Student: The target is a DUF2188 domain-containing protein from Methylobacterium.

Its sequence is: MTDRTRIDWSTPAQLVVWPGEPEAEDRPTVTLREAVAAAARVESGVVWIVLADGHILRPGRIAELRAALPPG

The starting antibody Fv is: VH: EVQLVQSGAEVKKPGASVKVSCKASGYDIRLHATHWVRQAPGQGLEWIGGILLLFGSVVYRRKFQGRVTMTADTSTSTVYMELSSLRSEDTAVYYCARPFATDDDYVWGQGTLVTVSS VL: DVQVTQSPSSLSASVGDRVTITCRSSQSVINYIGIDDLSWYLHKPGKAPQLLIYEASNRASGVPDRFSGSGSGTDFTLTISSLQPEDFATYYCMQSVEKPITFGQGTKVEIK

Here is the predicted structure of the unmutated complex.
């Protein structure tokens, strides 16, 4: 719990869904908060969140972050 | 299988350039950053830079700025590092890598020896 | 830039010894998602570096449980509980919280 209060939810991120279009030319950069929230709405496929520094969040880590989302 | 396979050893003279290739298989090079790391004889590991196509970003360590260029050819799944104005202290083994295990897919190329001699 | 400094620079040990290597970072390596971006690598001449520990304390796949990592923030330790013949190598800590990515100077573990 306390470790999750140090998360910078404004960190730039892109959401990637597998399988899907091979590449979206204009895939939007959003906040980490927005990407994690959007991942919950994906109904089929595997979701990755790619951070601007090159780190990749896979479904297990995304689930951990979703549990730590701040209200509202 | 996830692999990085690098081009063969190179012998160069001071002032020349070298371009090392790094062919990826088993994953999409657009989504994963590729980093370059070298080790000179008797020295530690030194990061040179990295490229992440998804964000259109390339970052070089300051000491290499102006001498290094990193590019990619997505049609061949290959990343390149070119180092110009070579000096004897650039003699090293050069690695391409995905060095972060946070995505469970860390991988290193086998290394490319670049020898710069008069 | 974030600097990482290892101690010791080299050591001599026998098979079966407990070995401890420390890594100190000039600033916190806790990243944007609250995780220590500190890794430990093993490197032998002629081979690619082999990841041992990521996120300060997680063993990489296939790494024997005699390797353990501990610490948070700026101070980190790699422990080898019972040194084996294949463990004689140079060990590096690596921070990846910010660019440039930096490695410690290395710790060479030699047979006594």
């Amino acid at each position: 719990m306390t470790d999750r209060t140090r998360i910078d939810w404004s960190t730039p991120a892109q959401l990637v869904v597998w399988p899907g279009e091979p590449e979206a030319e204009d895939r939007p950069t959003v906040t980490l908060r927005e990407a994690v929230a959007a991942a919950a709405r994906v109904e089929s496929g595997v979701v990755w969140i790619v951070l601007a520094d090159g780190h990749i969040l896979r479904p297990g880590r995304i689930a951990e972050l979703r549990a730590a989302l701040p209200p509202g | 299988e996830v692999q990085l396979v690098q081009s063969g050893a190179e012998v160069k003279k001071p002032g020349a350039s070298v371009k090392v290739s790094c062919k990826a298989s088993g994953y999409d090079i657009r989504l994963h950053a590729t980093h370059w790391v070298r080790q000179a004889p008797g020295q530690g590991l030194e990061w040179i830079g990295g490229i992440l196509l998804l964000f259109g970003s390339v970052v070089y360590r300051r000491k290499f700025q102006g001498r290094v260029t990193m590019t990619a050819d997505t049609s061949t799944s290959t990343v390149y590092m070119e180092l110009s104005s070579l000096r004897s202290e650039d003699t090293a083994v050069y690695y391409c890598a995905r060095p972060f295990a946070t995505d469970d897919d860390y991988v290193w190329g086998q290394g490319t020896l670049v020898t710069v001699s008069s | 830039d974030v600097q990482v400094t290892q101690s010791p620079s080299s050591l001599s040990a026998s098979v079966g010894d407990r070995v401890t290597i420390t890594c100190r970072s000039s600033q916190s390596v806790i990243n944007y998602i609250g995780i220590d971006d500190l890794s430990w690598y093993l490197h032998k001449p002629g081979k690619a570096p082999q990841l041992l520990i990521y996120e300060a304390s997680n063993r990489a796949s296939g790494v024997p449980d005699r390797f353990s990592g501990s610490g948070s923030g700026t101070d980190f330790t790699l422990t080898i509980s019972s040194l084996q013949p294949e463990d004689f190598a140079t060990y590096y800590c690596m921070q990846s919280v910010e660019k440039p990515i930096t490695f410690g100077q290395g710790t060479k573990v030699e047979i006594k």

Tutor: All structures and effects on binding here are computed estimates, untested by experiment.

Student: Numbering each chain sequentially, with H: and L: marking the binder's heavy and light chains and target residues unprefixed, explain what valine in place of L:Tyr32 does to binding.

Tutor: It is predicted to enhance binding. This CDR-L1 residue keeps its backbone hydrogen bond with Asp8 and its contact with Thr11, and now also rests against Asp8, suggesting a closer fit. This variant becomes the working design.

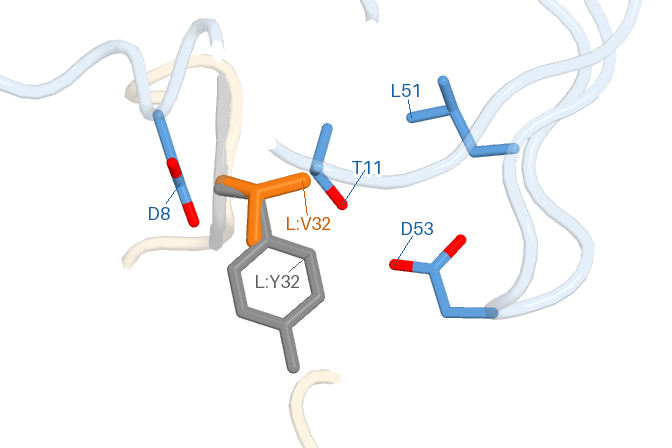
Valine (orange) in place of L:Tyr32 (gray), with target residues Asp8, Thr11, Leu51 and Asp53 in blue. The close-ups each come from a single predicted structure, whose polar contacts are dashed; the text counts only contacts that most of the models share.

Student: Does isoleucine in place of H:Leu31 leave binding intact?

Tutor: Yes, and predicted binding improves, so the mutation is kept. Both side chains reach from CDR-H1 to the hydrophobic patch of Val16, Trp18 and Trp48. With the partners unchanged, isoleucine's shape may simply suit the patch better.

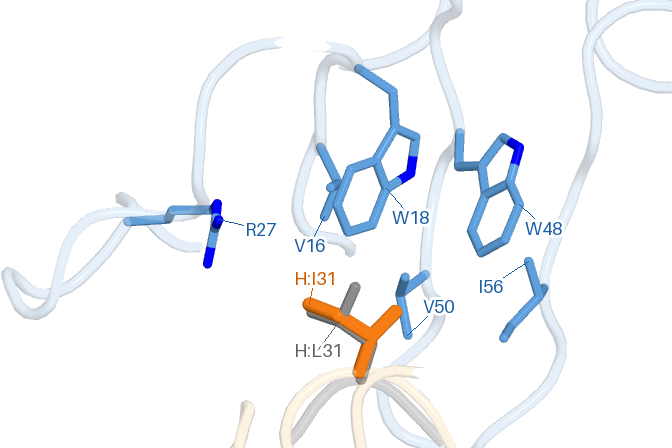
Isoleucine in place of H:Leu31, near Val16, Trp18 and Trp48.

Student: True or false: compared with the working design, isoleucine in place of H:Phe55 changes binding very little.

Tutor: False; modeled binding deteriorates sharply. In CDR-H2, phenylalanine spans Ala13, Gln14, Val50, Leu51 and Ala52, whereas isoleucine reaches only Val50. Neighboring H:Leu54 also loses its hold on Gln14, and new bonds to Arg58 elsewhere do not compensate. This surface seems to need a broad ring, and phenylalanine stays.

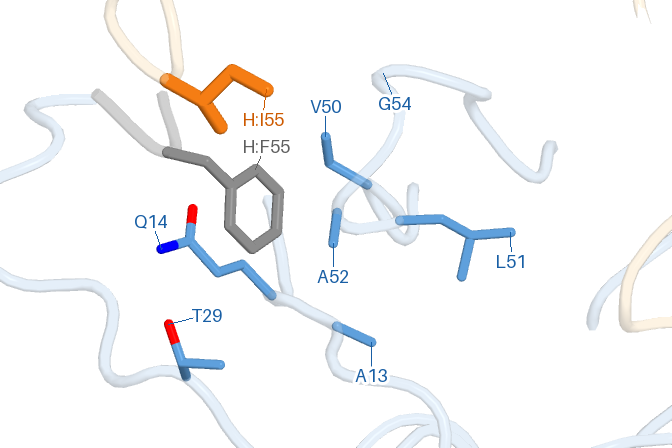
Isoleucine in place of H:Phe55, with Ala13, Gln14, Val50, Leu51 and Ala52.

Student: What happens with phenylalanine in place of H:His32, plus aspartate in place of both H:Thr102 and L:Gly34?

Tutor: Predicted binding is about the same. H:Phe32 meets Trp48 and Ile56 as histidine does, and L:Asp34 only grazes Ile7. In CDR-H3, H:Asp102 gains firmer contact with Ile56 and a salt bridge to Arg61, yet the combination shows no net benefit and is set aside.

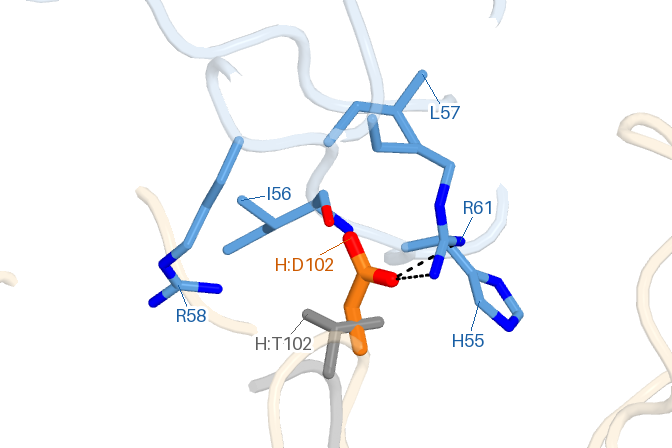
Aspartate in place of H:Thr102, with His55, Ile56, Arg58 and Arg61.

Student: Does aspartate in place of H:Thr102 alone leave binding intact?

Tutor: Yes, essentially untouched in the prediction. Threonine skims His55, Ile56 and Arg58; aspartate skims the latter two, here without the Arg61 salt bridge. The working design is unchanged.

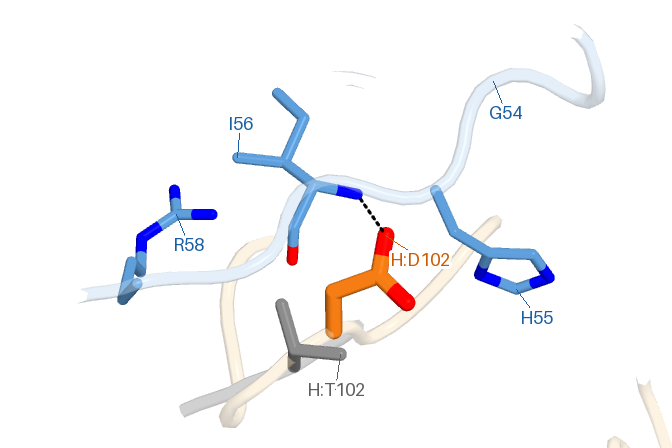
Aspartate in place of H:Thr102, with Gly54, His55, Ile56 and Arg58.

Student: True or false: proline in place of L:Ile30 changes binding very little.

Tutor: True, as modeled. Either residue lies against Arg6, and an added contact between H:Phe100 and His55 brings no evident advantage. Isoleucine stays.

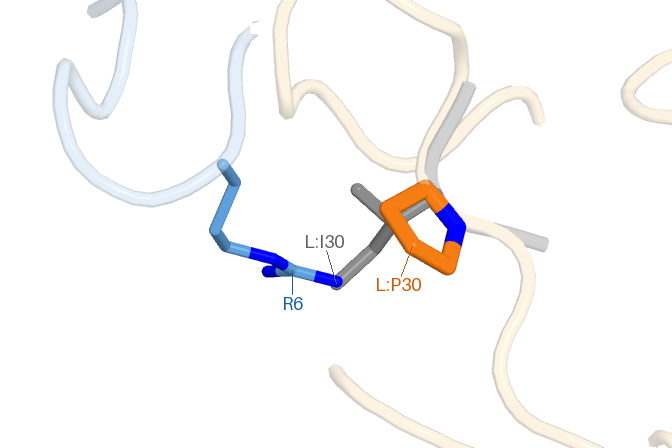
Proline in place of L:Ile30, beside Arg6.

Student: Explain what isoleucine in place of H:Arg30 does.

Tutor: It leaves predicted binding about level. This CDR-H1 position trades a salt bridge with Glu21 and a hydrogen bond to the Pro22 backbone for nonpolar contact with Ala24, while H:Ile31 loses Val16. Those polar bonds may be worth little, but the mutation is not adopted.

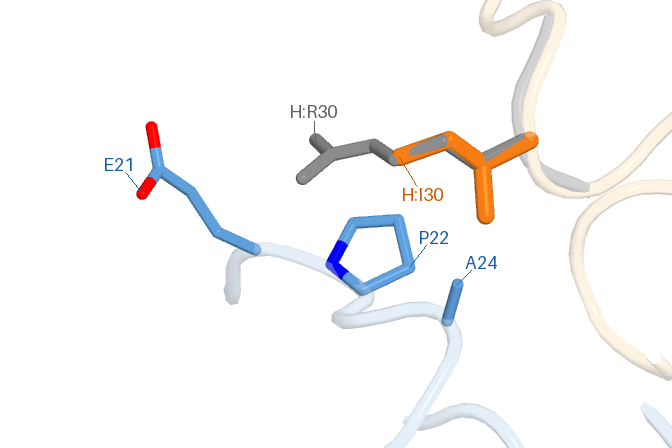
Isoleucine in place of H:Arg30, with Glu21, Pro22 and Ala24.

Student: Does lysine in place of L:Asn31 leave binding intact?

Tutor: No, it is expected to impair binding, so asparagine stays. Asparagine brushes Arg6 and His55, while lysine presses more closely on His55. That does not explain the loss, though a positive charge near Arg6 may be unwelcome.

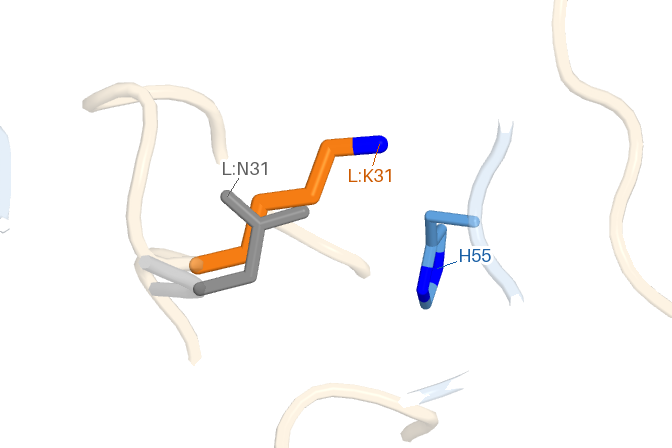
Lysine in place of L:Asn31, beside His55.

Student: True or false: binding changes very little with histidine in place of H:Phe55, arginine in place of L:Val32 and threonine in place of L:Asp37.

Tutor: False; computed binding deteriorates greatly, and none is kept. H:His55 gains hydrogen bonds to the Val50 and Leu51 backbone but loses packing against Val50. L:Arg32 adds a salt bridge with Asp8 and a hydrogen bond to Thr11. L:Thr37 gives up a faint contact with His55, and L:Ile33 shifts from Arg61 to Leu51. The new bonds may not repay the cost of removing water from polar groups, but this step cannot single out a culprit.

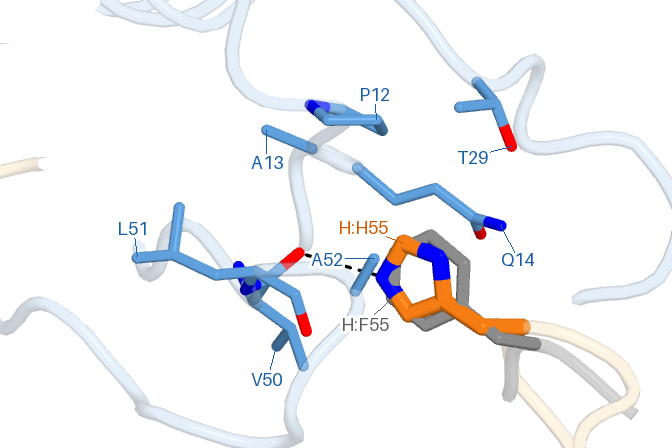
Histidine in place of H:Phe55, with Ala13, Gln14, Val50 and Leu51.

Student: What does phenylalanine in place of H:His32 do by itself?

Tutor: It leaves modeled binding essentially unchanged. Both rings lie against Trp48 and Ile56, so either appears adequate. The working design retains histidine.

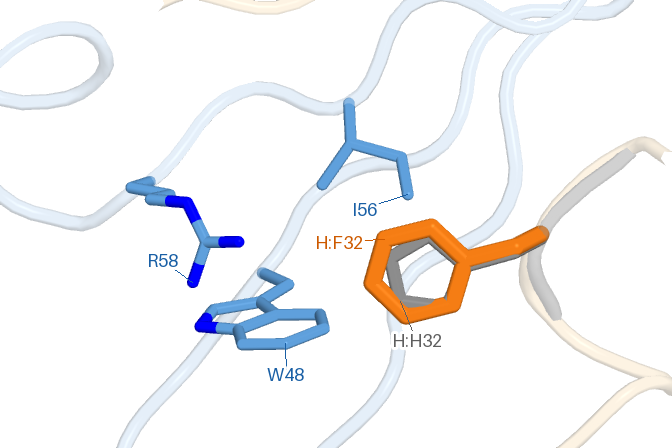
Phenylalanine in place of H:His32, near Trp48, Ile56 and Arg58.

Student: Is binding intact with leucine in place of H:Ala101 and asparagine in place of both L:Gly34 and L:Ile35?

Tutor: Yes, the prediction hardly moves. H:Leu101 reaches Gly54, where alanine has no lasting contact, and L:Asn34 settles against Arg6. However, L:Asn35 loosens the contact with Arg61, and L:Ile33 loses its own. Gains and losses may cancel, and nothing carries forward.

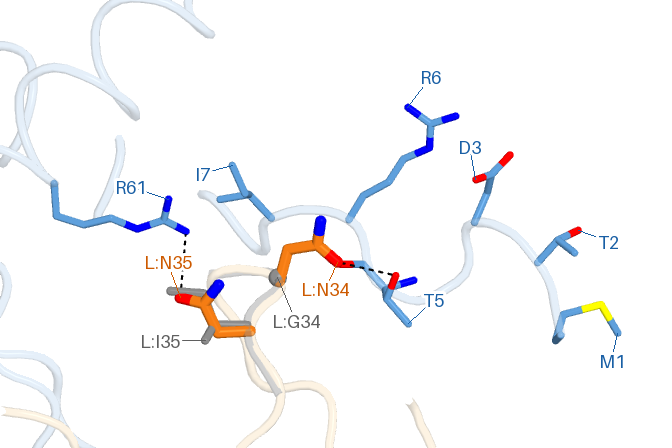
Asparagine in place of L:Gly34 and L:Ile35, with Arg6, Ile7 and Arg61.

Student: True or false: isoleucine in place of H:Leu54 changes binding very little.

Tutor: True, by prediction. The backbone hydrogen bond to Gln14 persists, as does packing against Gln14 and Val50. An extra contact with Arg27 seems to add little, so leucine stays.

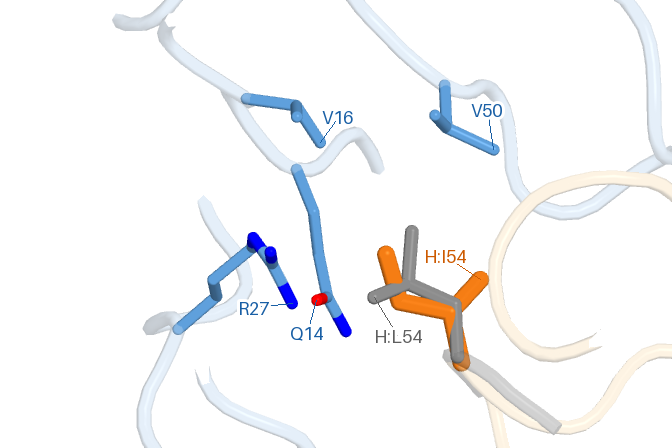
Isoleucine in place of H:Leu54, near Gln14, Arg27 and Val50.

Student: Explain the effect of aspartate in place of both L:Ile30 and L:Gly34, with lysine in place of L:Val32.

Tutor: Expected binding stays about the same. L:Asp30 lets go of Arg6, L:Asp34 just brushes Ile7, and L:Lys32 preserves the contacts with Asp8 and Thr11. The hydrogen bond to Asp8 uses only backbone atoms, which may explain the tolerance. The working design stands.

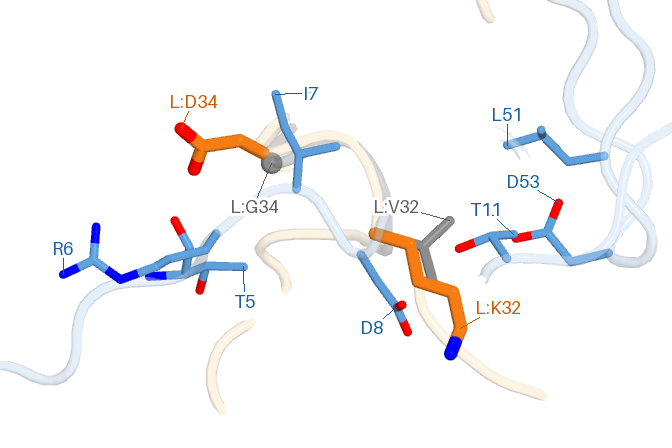
Lysine in place of L:Val32 and aspartate in place of L:Gly34, with Arg6, Ile7, Asp8 and Thr11.

Student: Does methionine in place of H:Ile31 leave binding intact?

Tutor: No, it severely impairs predicted binding. Methionine still meets Val16 and Trp18 but loses Trp48, which both leucine and isoleucine reach. A flexible, unbranched chain probably fills this patch poorly, so isoleucine stays.

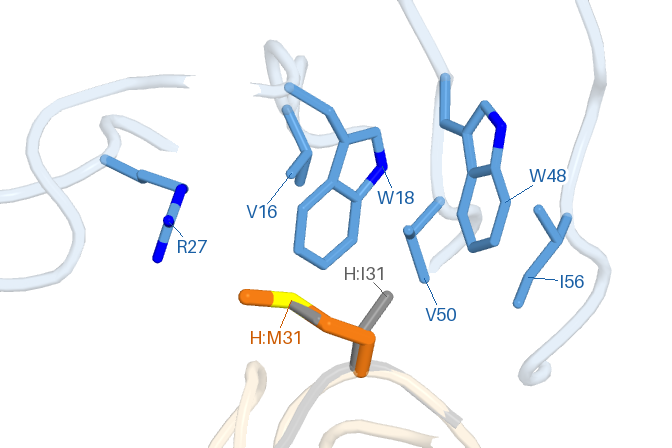
Methionine in place of H:Ile31, with Val16, Trp18 and Trp48.

Student: True or false: tryptophan in place of H:Phe55, with aspartate in place of both H:Thr102 and L:Gly34, changes binding very little.

Tutor: False; predicted binding improves, and all three join the working design. H:Trp55 gives up packing against Val50 but extends to Pro12 and Thr29 and hydrogen-bonds to the Val50 and Leu51 backbone. H:Asp102 turns glancing contacts into hydrogen bonds with His55, the Ile56 backbone and, through its own backbone, Arg58. L:Asp34 rests against Arg6. The aspartates show no benefit in earlier steps, which hints at the larger ring, but tryptophan is never tried alone, so the credit belongs to the combination.

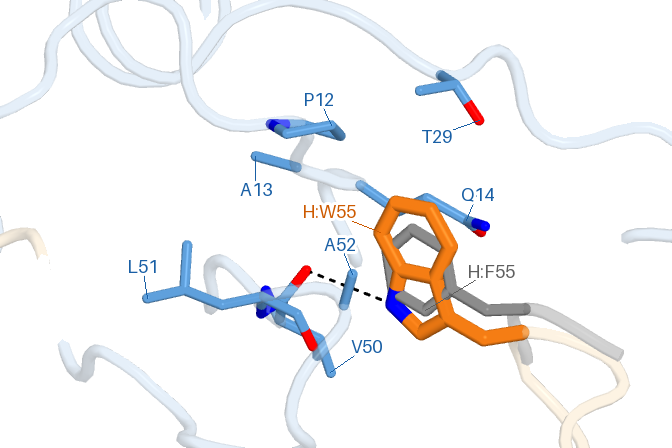
Tryptophan in place of H:Phe55, with Pro12, Thr29, Val50 and Leu51.

Student: What happens with tryptophan in place of H:Arg30, valine in place of H:Trp55 and tyrosine in place of H:Asp102?

Tutor: Modeled binding is greatly impaired, and the set is dropped. H:Trp30 reaches Trp18, while the arginine has no stable partner in the working design. But H:Val55 touches only Val50, and H:Tyr102 exchanges aspartate's hydrogen bonds for contact with Arg61. H:Ile31 loses Val16 and H:His32 loses Trp48 and Ile56, although H:Leu54 and H:Leu52 pick up Val16 and Ile56, respectively. The shrunken contact at H:55 echoes the isoleucine variant, but the blame may be shared.

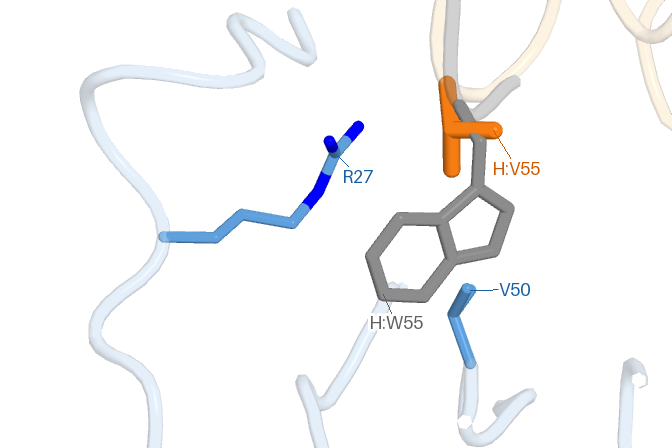
Valine in place of H:Trp55, with Arg27 and Val50, the old binder laid onto the new pose.

Student: Which design ranks highest overall?

Tutor: The one carrying H:Ile31, H:Trp55, H:Asp102, L:Val32 and L:Asp34. It is predicted to bind far better than the start, with moderate confidence in the modeled interface.

Its sequence is: VH: EVQLVQSGAEVKKPGASVKVSCKASGYDIRIHATHWVRQAPGQGLEWIGGILLLWGSVVYRRKFQGRVTMTADTSTSTVYMELSSLRSEDTAVYYCARPFADDDDYVWGQGTLVTVSS VL: DVQVTQSPSSLSASVGDRVTITCRSSQSVINVIDIDDLSWYLHKPGKAPQLLIYEASNRASGVPDRFSGSGSGTDFTLTISSLQPEDFATYYCMQSVEKPITFGQGTKVEIK

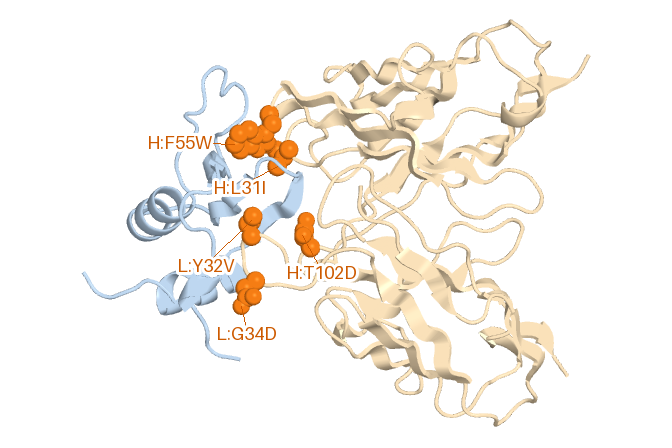
The final complex, with the target pale blue, the binder pale orange and side chains that differ from the start as orange spheres.

Student: What does this target want from a binder?

Tutor: The predictions favor two hydrophobic anchors. One is a branched side chain at H:31, preferably isoleucine, against Val16, Trp18 and Trp48. The other is a large aromatic at H:55, covering the strands around Gln14 and Leu51, with tryptophan faring best alongside H:Asp102 and L:Asp34.

Around them, the favored model has acidic residues facing polar and basic ones: H:Asp102 bonds with His55, H:Asp105 with Arg58 and L:Glu55 with Arg61, though the last two pairings are never probed by mutation. At L:32, valine is preferred to tyrosine, and the backbone bond to Asp8 survives every substitution there. H:30, H:32, H:54 and L:30 tolerate the single mutations tried.

The predictions argue against smaller aliphatic residues at H:55, methionine at H:31 and lysine at L:31, and against assuming that an extra salt bridge or hydrogen bond means tighter binding.